User: My target is a SnoaL-like domain-containing protein, and my binder is a nanobody.

Target sequence: MSDSQRLWTNYAACWSADPDERLAALGAVAVEDVAYRDPGTEVGGLTELAAYMAGFAGAFPGHRFRIDEVVEHHDRSLARWTQLGEQDEPALAGVSTALHRDGRLADITGFFLPA

Starting nanobody: QVQLQESGGGLVQPGGSLRLSCAASGFTLEDHIMYWVRQAPEKGLEWVSTIIVVGRYKYYKDSVKGRFTVSRDNAKNTLYLQMNSLKPEDAAQYYCAKQKKGPWDTEVTPGTELYRGQGTQVTVSS

A model of the two together, with the target as the first chain:
């Protein structure tokens, strides 16, 4: 498993992490001043991103994200992902890109695509 | 202000059909990911369907695939759920929903909380 695959996999797990552990888990994979954008939101910093993730967990109980593929070059990577429902059926799919800094995700942009 | 209003629920026999409507105001449906979710008594909220970007991409919970169709009419700013071959297990309060955008003015009110309407009840008689 590549370093970028490990980062994205651990990052994806934050979206369904236990509330008491989410911020620390996120800090292990993203920088303190991380920028995050997807079509539904724009947030900055670990605290705001962790809260956005908590909102997801509350809105979609039992859902999680699976990282399907990661590619990387230079200081950036792209991850293809699927939001999985309670029976592991696709509920949404997309790709996210990130800039890396100090071995962590620094600027994350998500796009929603067909499964 | 954002408002979602569901309608079209009712009592139906097993195997019957209903079409739910979700009238949206305060935002343009076309620009958002929209969901249908449902809640049966003493159960948690259950995701049913997702529709994104100009209605081109649709996702369904496995138990409703082939029976339910999500669609939207952008001119009426209205989301629909066509439900065919209804089963007793489909009985629930149905809601349309969208993700809240993070607040501009406060860093303390974060999250992907869903805006939902009041819902519409679907009852399937046995």
């Amino acid at each position: 498993m590549s370093d970028s695959q490990r980062l994205w996999t651990n990052y994806a797990a934050c979206w369904s992490a236990d509330p008491d552990e989410r911020l620390a888990a996120l800090g292990a994979v993203a920088v303190e001043d991380v920028a995050y954008r997807d079509p539904g939101t724009e947030v900055g910093g670990l605290t705001e991103l962790a809260a956005y993730m908590a909102g997801f967990a509350g809105a979609f109980p039992g859902h999680r994200f699976r990282i399907d593929e990661v590619v990387e070059h230079h200081d950036r990577s792209l991850a293809r992902w699927t939001q999985l429902g309670e029976q592991d059926e696709p509920a949404l799919a997309g790709v996210s890109t990130a800039l890396h800094r100090d071995g962590r995700l620094a600027d994350i942009t998500g796009f929603f695509l067909p499964a | 202000q954002v408002q979602l209003q569901e309608s079209g629920g009712g009592l139906v026999q097993p195997g019957g059909s209903l079409r739910l409507s979700c009238a949206a105001s305060g935002f343009t449906l076309e620009d958002h990911i929209m969901y249908w979710v449902r809640q049966a008594p003493e159960k948690g909220l259950e995701w049913v369907s997702t529709i994104i970007v100009v209605g081109r991409y649709k996702y369904y919970k496995d138990s409703v695939k082939g029976r339910f169709t999500v669609s939207r009419d952008n001119a009426k700013n209205t989301l629909y759920l066509q439900m065919n071959s209804l089963k007793p297990e489909d009985a629930a309060q149905y809601y349309c929903a969208k993700q809240k955008k993070g607040p501009w003015d406060t860093e303390v009110t974060p999250g992907t909380e869903l805006y939902r309407g009041q819902g519409t009840q679907v009852t399937v008689s046995s």

Where do they meet?

Advisor: The site spans helix residues such as Tyr52, Gly55 and Ala59, strand residues such as Ala91, Leu92 and Phe112, and loop residues such as Gly40, Phe60 and Pro114. Numbering runs sequentially along each chain, without an antibody scheme. All structures and outcomes here come from a model, so they are plausible but unmeasured.

User: Taking the best design so far as the parent sequence each time, would you expect Ile33Phe to loosen the nanobody's hold?

Advisor: Yes, the predicted hold loosens greatly. Ile33 in CDR1 rests against the target's Leu92 and Phe112, and with phenylalanine the model finds no reliable binding arrangement. Both side chains are hydrophobic, so the ring is probably too large or poorly shaped for the space.

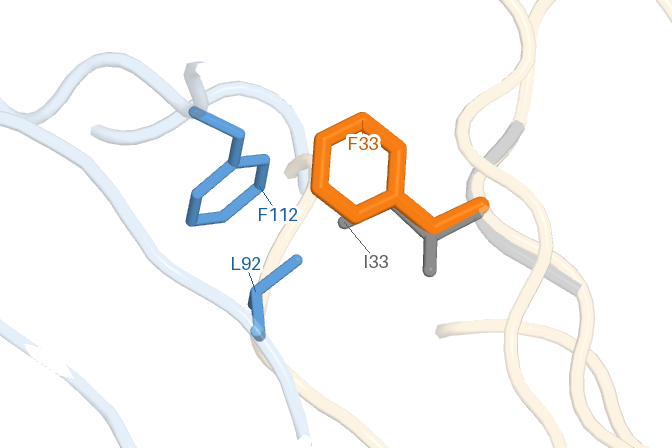
Ile33Phe overlaid on the parent's pose beside target Leu92 and Phe112, with the old side chain gray, the new one orange and target residues blue. The close-ups each come from a single predicted structure, whose polar contacts are dashed; some don't hold up in repeat predictions, and the text doesn't count them.

User: How does Thr50Leu change affinity?

Advisor: It probably lowers it sharply, as the model can no longer place the nanobody with confidence. Thr50 in CDR2 hydrogen-bonds to the backbone of target Ala91. Leucine has no hydroxyl to make that bond, which may explain the loss.

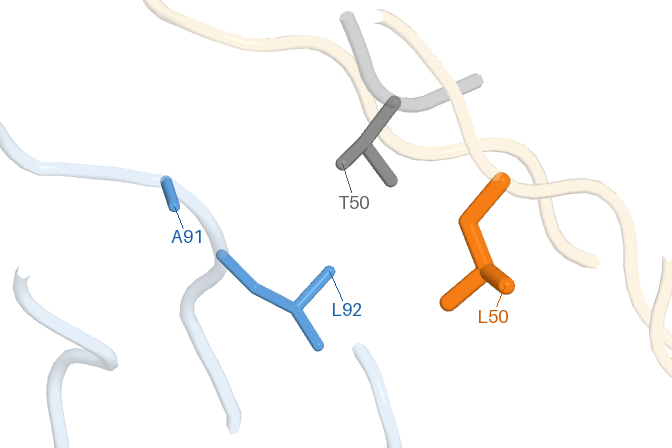
Thr50Leu beside target Ala91 and Leu92.

User: Could Tyr59Phe boost binding?

Advisor: No, predicted binding falls steeply. The nanobody's Tyr59, in CDR2, lies against target Pro90, Ala91 and Leu92, while the variant has no dependable pose. Only the hydroxyl is removed, which suggests that it matters, although these packing contacts do not show why.

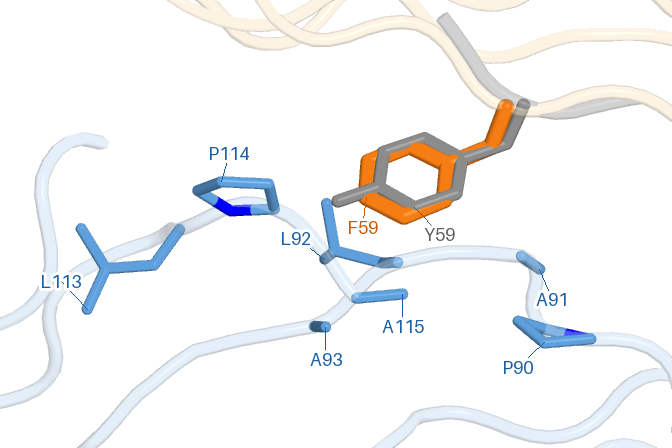
Tyr59Phe with target Pro90 to Ala93 and Leu113 to Ala115.

User: Would the Thr112Ser variant outcompete the parent sequence?

Advisor: Plausibly not; they look evenly matched in the model. Thr112 in CDR3 touches target Tyr52 and Gly55, whereas serine, a methyl group smaller, makes no lasting contact. That packing seems to contribute little, and the parent sequence stays.

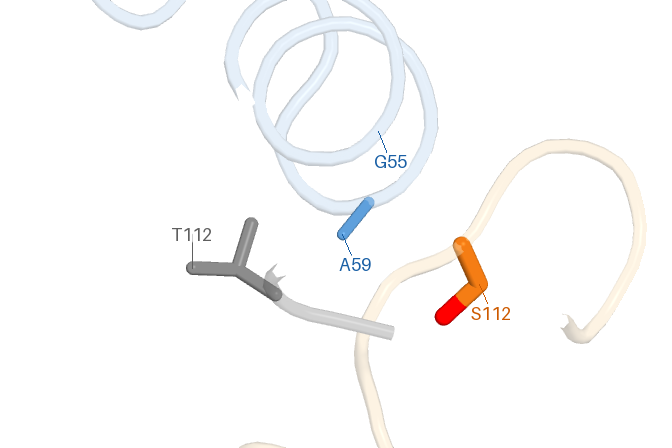
Thr112Ser near target Gly55 and Ala59, with the parent overlaid on the variant's pose.

User: Would you expect Pro103Ser to loosen the hold?

Advisor: No, it is predicted to tighten it, and Ser103 joins the parent sequence. Neither residue at this CDR3 position steadily touches the target, but neighbouring Gly102 gains a backbone-to-backbone hydrogen bond with target Gly40. Removing proline's rigid ring may let the loop settle into that bond.

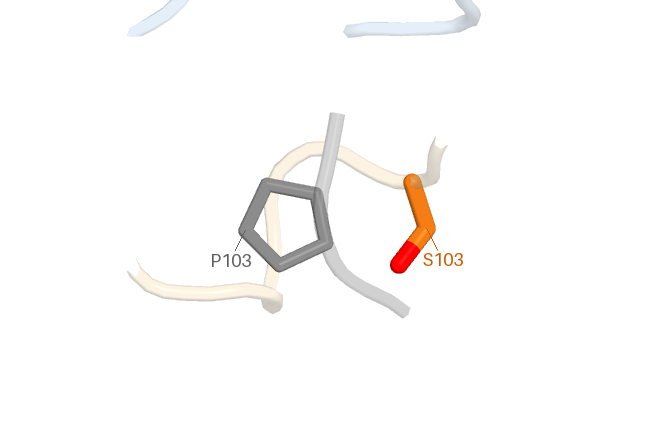
Pro103Ser, with no target residue close enough to draw.

User: What does Gly102His do to affinity?

Advisor: Predicted affinity is about unchanged, and the mutation is not kept. The backbone of the nanobody's Gly102 hydrogen-bonds to target Gly40 and Thr41, while histidine has no persistent contact. The contacts do not explain why losing these bonds costs so little, and the Gly40 bond may not be the whole reason Ser103 helps.

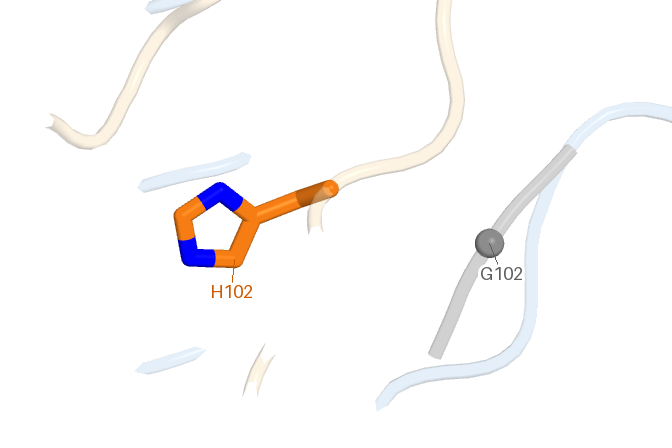
Gly102His, with the parent overlaid on the variant's pose and no target residue near enough to show.

User: Could Tyr59Gly strengthen binding?

Advisor: No, binding is expected to drop heavily. Glycine removes the whole side chain that covers target Pro90, Ala91 and Leu92, and the nanobody's placement becomes uncertain. Lost packing and a more flexible backbone could both contribute.

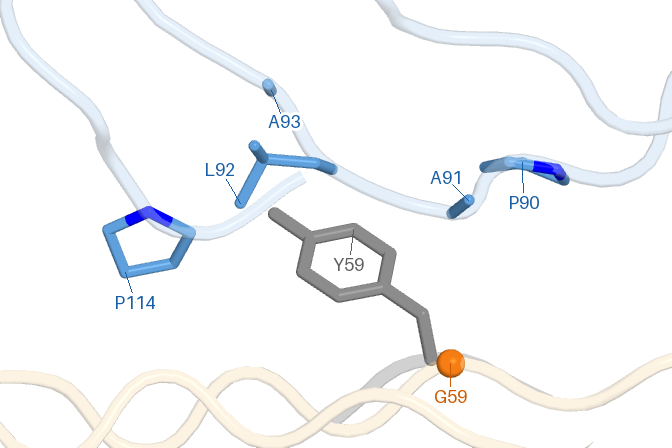
Tyr59Gly with target Pro90 to Ala93 and Pro114.

User: Would Gly111Leu outcompete the parent sequence?

Advisor: No, the model has it losing by a wide margin, with no convincing pose. Gly111 in CDR3 just grazes Gly55, Gly58 and Ala59 on the target's helix. The loop probably passes too close there to fit a leucine side chain.

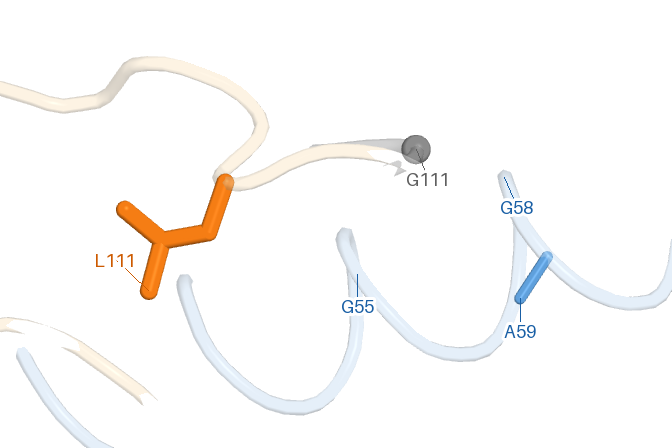
Gly111Leu overlaid on the parent's pose, beside target Gly55, Gly58 and Ala59.

User: Would you expect Tyr59Val to weaken the grip?

Advisor: Yes, the modelled grip is far weaker, and no clear binding arrangement emerges. Valine is hydrophobic but short, so it probably cannot span target Pro90, Ala91 and Leu92 as tyrosine does. Together with the phenylalanine and glycine variants, this suggests a need for the whole tyrosine, hydroxyl included.

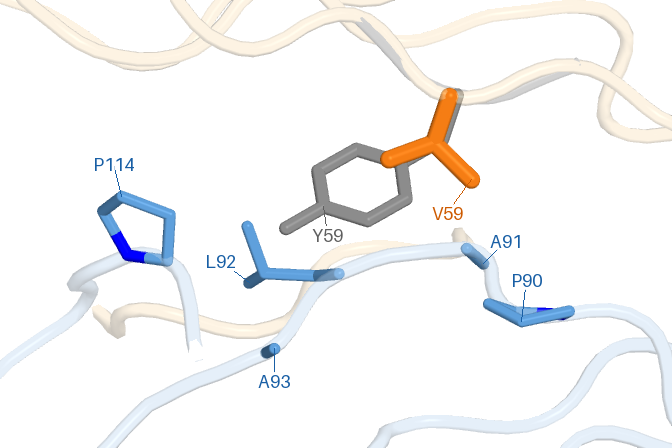
Tyr59Val overlaid on the parent's pose, with target Pro90 to Ala93 and Pro114.

User: How does Tyr35Lys change affinity?

Advisor: It lowers predicted affinity drastically. Tyr35 in CDR1 sits against target Phe60, and the lysine variant cannot be reliably positioned. Trading an aromatic partner for a charge beside that hydrophobic ring is likely to be costly.

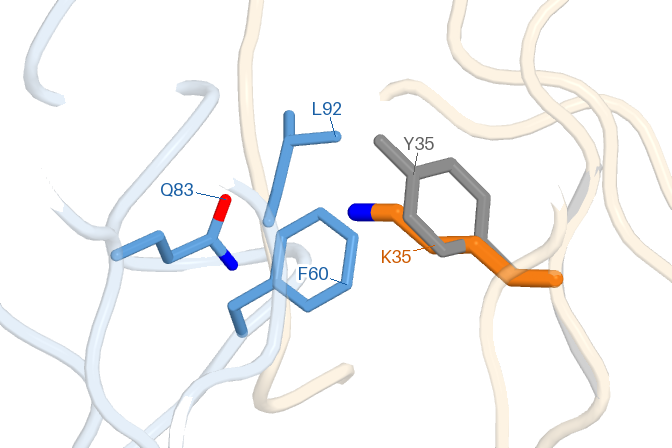
Tyr35Lys overlaid on the parent's pose, near target Phe60, Gln83 and Leu92.

User: Could Trp104Leu boost binding?

Advisor: No, it is predicted to reduce binding. Trp104 in CDR3 leans on target Val43 and Tyr52, whereas leucine only brushes Glu48. The backbone bond from the nanobody's Gly102 to target Gly40 also disappears. Tryptophan's broad ring seems to reach a surface that leucine cannot.

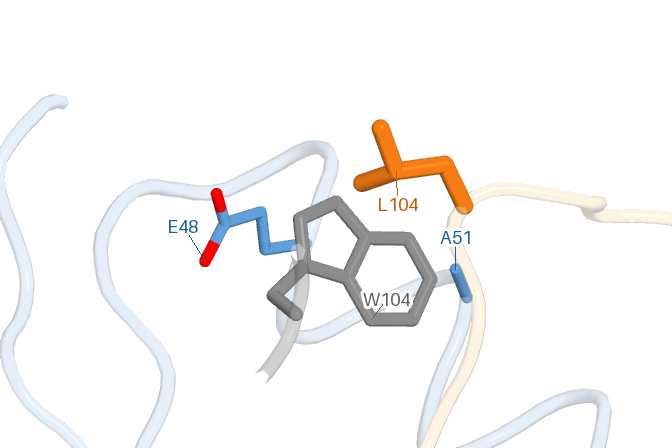
Trp104Leu near target Glu48 and Ala51, with the parent overlaid on the variant's pose.

User: Would the Val53Leu variant outcompete the parent sequence?

Advisor: Yes, the model suggests it would, so Leu53 is carried forward. Valine at this CDR2 position has no stable contact, while leucine, one carbon longer, reaches target Pro114. This hydrophobic contact apparently outweighs the loss of packing between the nanobody's Glu113 and target Gly55.

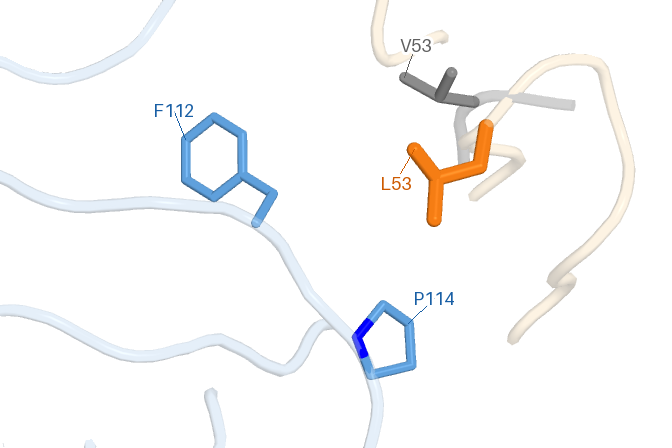
Val53Leu beside target Phe112 and Pro114.

User: Would you expect Glu113Phe to loosen the hold?

Advisor: No, the predicted hold becomes much tighter, and Phe113 enters the parent sequence. Glutamate at this CDR3 position only skims target Gly55, but phenylalanine nestles among Tyr52, Gly55, Phe56, Ala59 and Phe60. The small glycine and alanine probably leave room for a ring, while the three aromatics offer a nonpolar surface that suits it far better than a carboxylate.

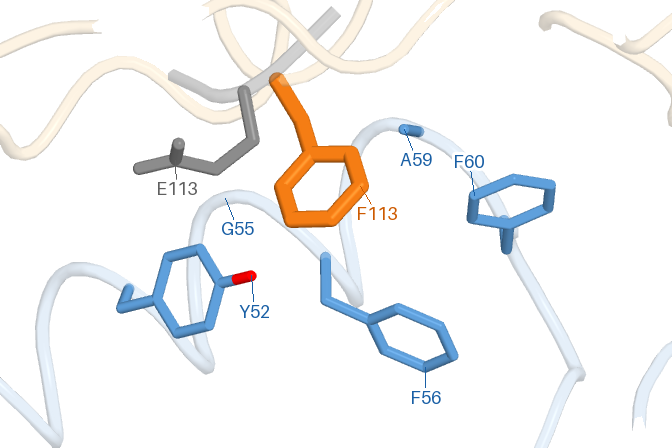
Glu113Phe with target Tyr52, Gly55, Phe56, Ala59 and Phe60.

User: How does Gln99Lys affect affinity?

Advisor: Computed affinity falls sharply. Gln99 in CDR3 contacts target Gly40 and hydrogen-bonds to Tyr52. Lysine retains a bond to Tyr52 and adds a salt bridge with target Asp38, but loses the Gly40 packing. The salt bridge may not repay the cost of drawing a charge out of water.

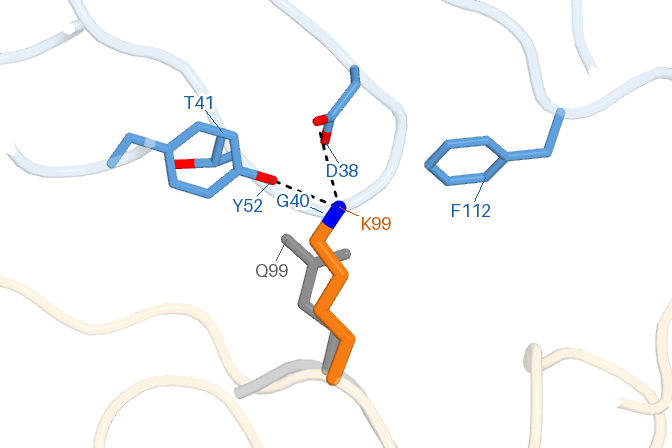
Gln99Lys with target Asp38, Gly40, Thr41, Tyr52 and Phe112.

User: Could Asp105Phe improve binding?

Advisor: No, modelled binding weakens. Neither side chain at this CDR3 position keeps in contact with the target, so the contacts offer no explanation. A bulky ring without a partner might disturb the loop.

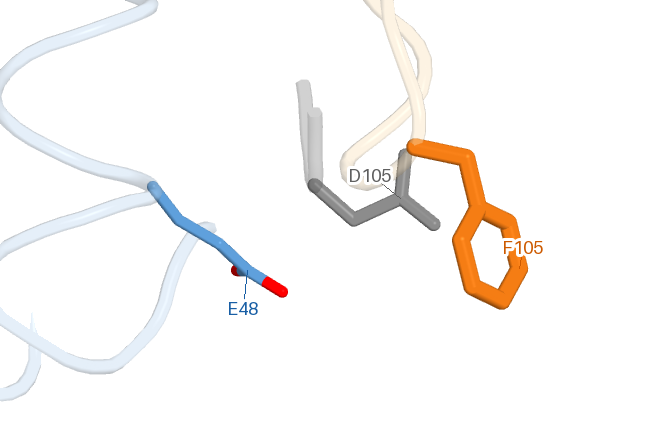
Asp105Phe near target Glu48.

User: Would Glu107Leu outcompete the parent sequence?

Advisor: Plausibly not; the prediction is about even, so Glu107 stays. This CDR3 glutamate has no regular partner on the target. Leucine reaches target Tyr52, but the nanobody's Gln99 loses its packing against Gly40, and the two changes may cancel.

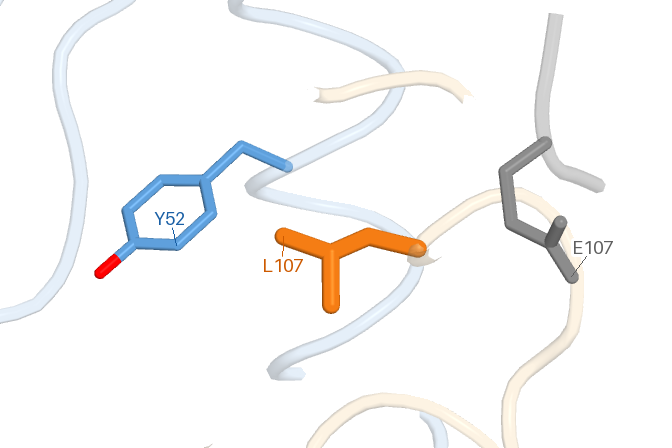
Glu107Leu beside target Tyr52, with the parent overlaid on the variant's pose.

User: Would you expect Thr50Val to loosen the hold?

Advisor: Yes, it loosens severely in the model, leaving no trustworthy pose. Valine nearly matches threonine in shape but cannot make its side-chain hydrogen bond to the backbone of target Ala91. With leucine also faring badly, the missing hydroxyl is the likeliest cause.

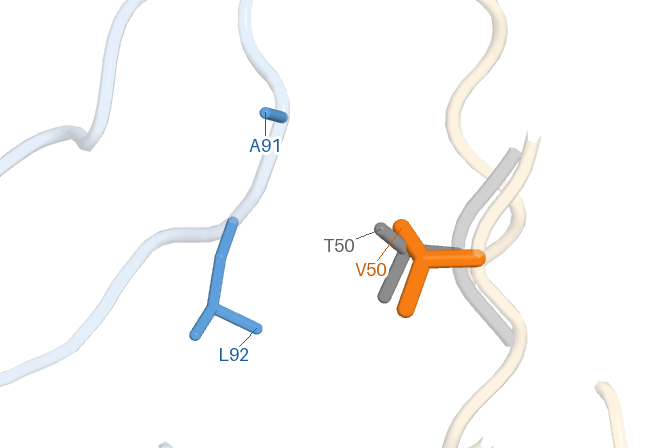
Thr50Val overlaid on the parent's pose, beside target Ala91 and Leu92.

User: How does Asp105Thr change affinity?

Advisor: It is expected to leave it about level, so the parent sequence stands. Threonine touches target Glu48, where aspartate has no firm contact, yet brings no clear benefit. The negative charge thus seems dispensable, and phenylalanine's penalty more likely reflects its bulk or hydrophobicity.

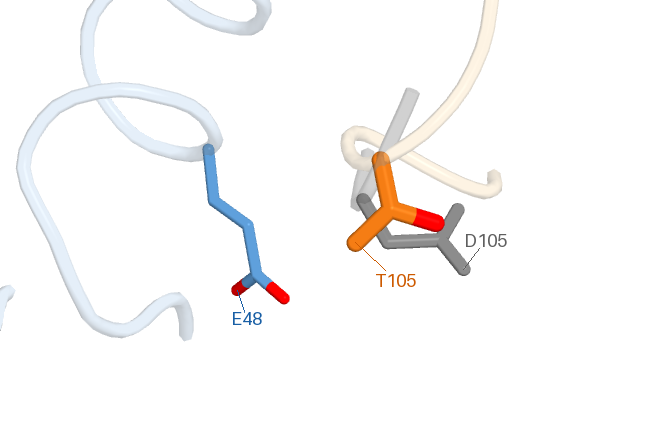
Asp105Thr beside target Glu48.

User: Which design comes out best overall?

Advisor: The one carrying Val53Leu, Pro103Ser and Glu113Phe, which is predicted to bind far better than the starting nanobody.

Its sequence is: QVQLQESGGGLVQPGGSLRLSCAASGFTLEDHIMYWVRQAPEKGLEWVSTIILVGRYKYYKDSVKGRFTVSRDNAKNTLYLQMNSLKPEDAAQYYCAKQKKGSWDTEVTPGTFLYRGQGTQVTVSS

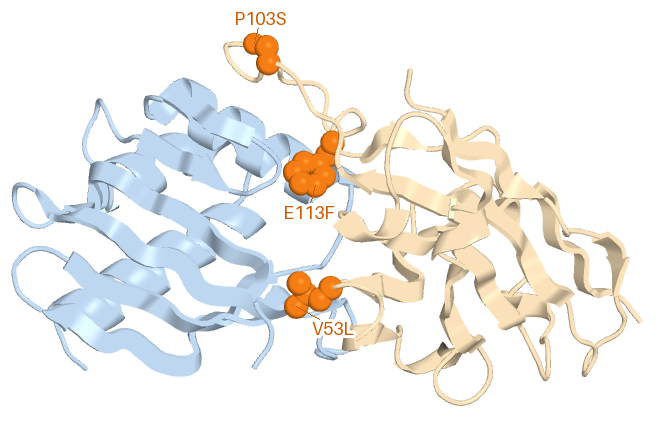
The final complex, with the target pale blue, the nanobody pale orange and side chains that differ from the start as orange spheres.

User: What does this target want from a binder?

Advisor: The predictions favor hydrophobic and aromatic side chains fitted closely to the site. Around the target's Tyr52 to Phe60 stretch, that means an aromatic ring at nanobody position 113, with Tyr35, Leu114 and framework Trp47 also meeting target Phe60. The nanobody's large Trp104 covers target Val43 and Ala51 in the final design. Elsewhere, aliphatic Ile33 and Ile52 meet target Phe112, while Leu53 and Tyr57 meet target Pro114.

They also favor specific polar groups on the nanobody: the Thr50 hydroxyl for the backbone of target Ala91, a complete Tyr59 along target Pro90 to Leu92, and neutral Gln99 for target Tyr52. In CDR3, serine is preferred to proline at 103.

They argue against extra bulk at nanobody positions 33, 105 and 111, lysine at 35 or 99, a smaller side chain at 104, and losing the hydroxyl at 50 or 59. An added contact alone, as at 105 or 107, need not improve predicted binding.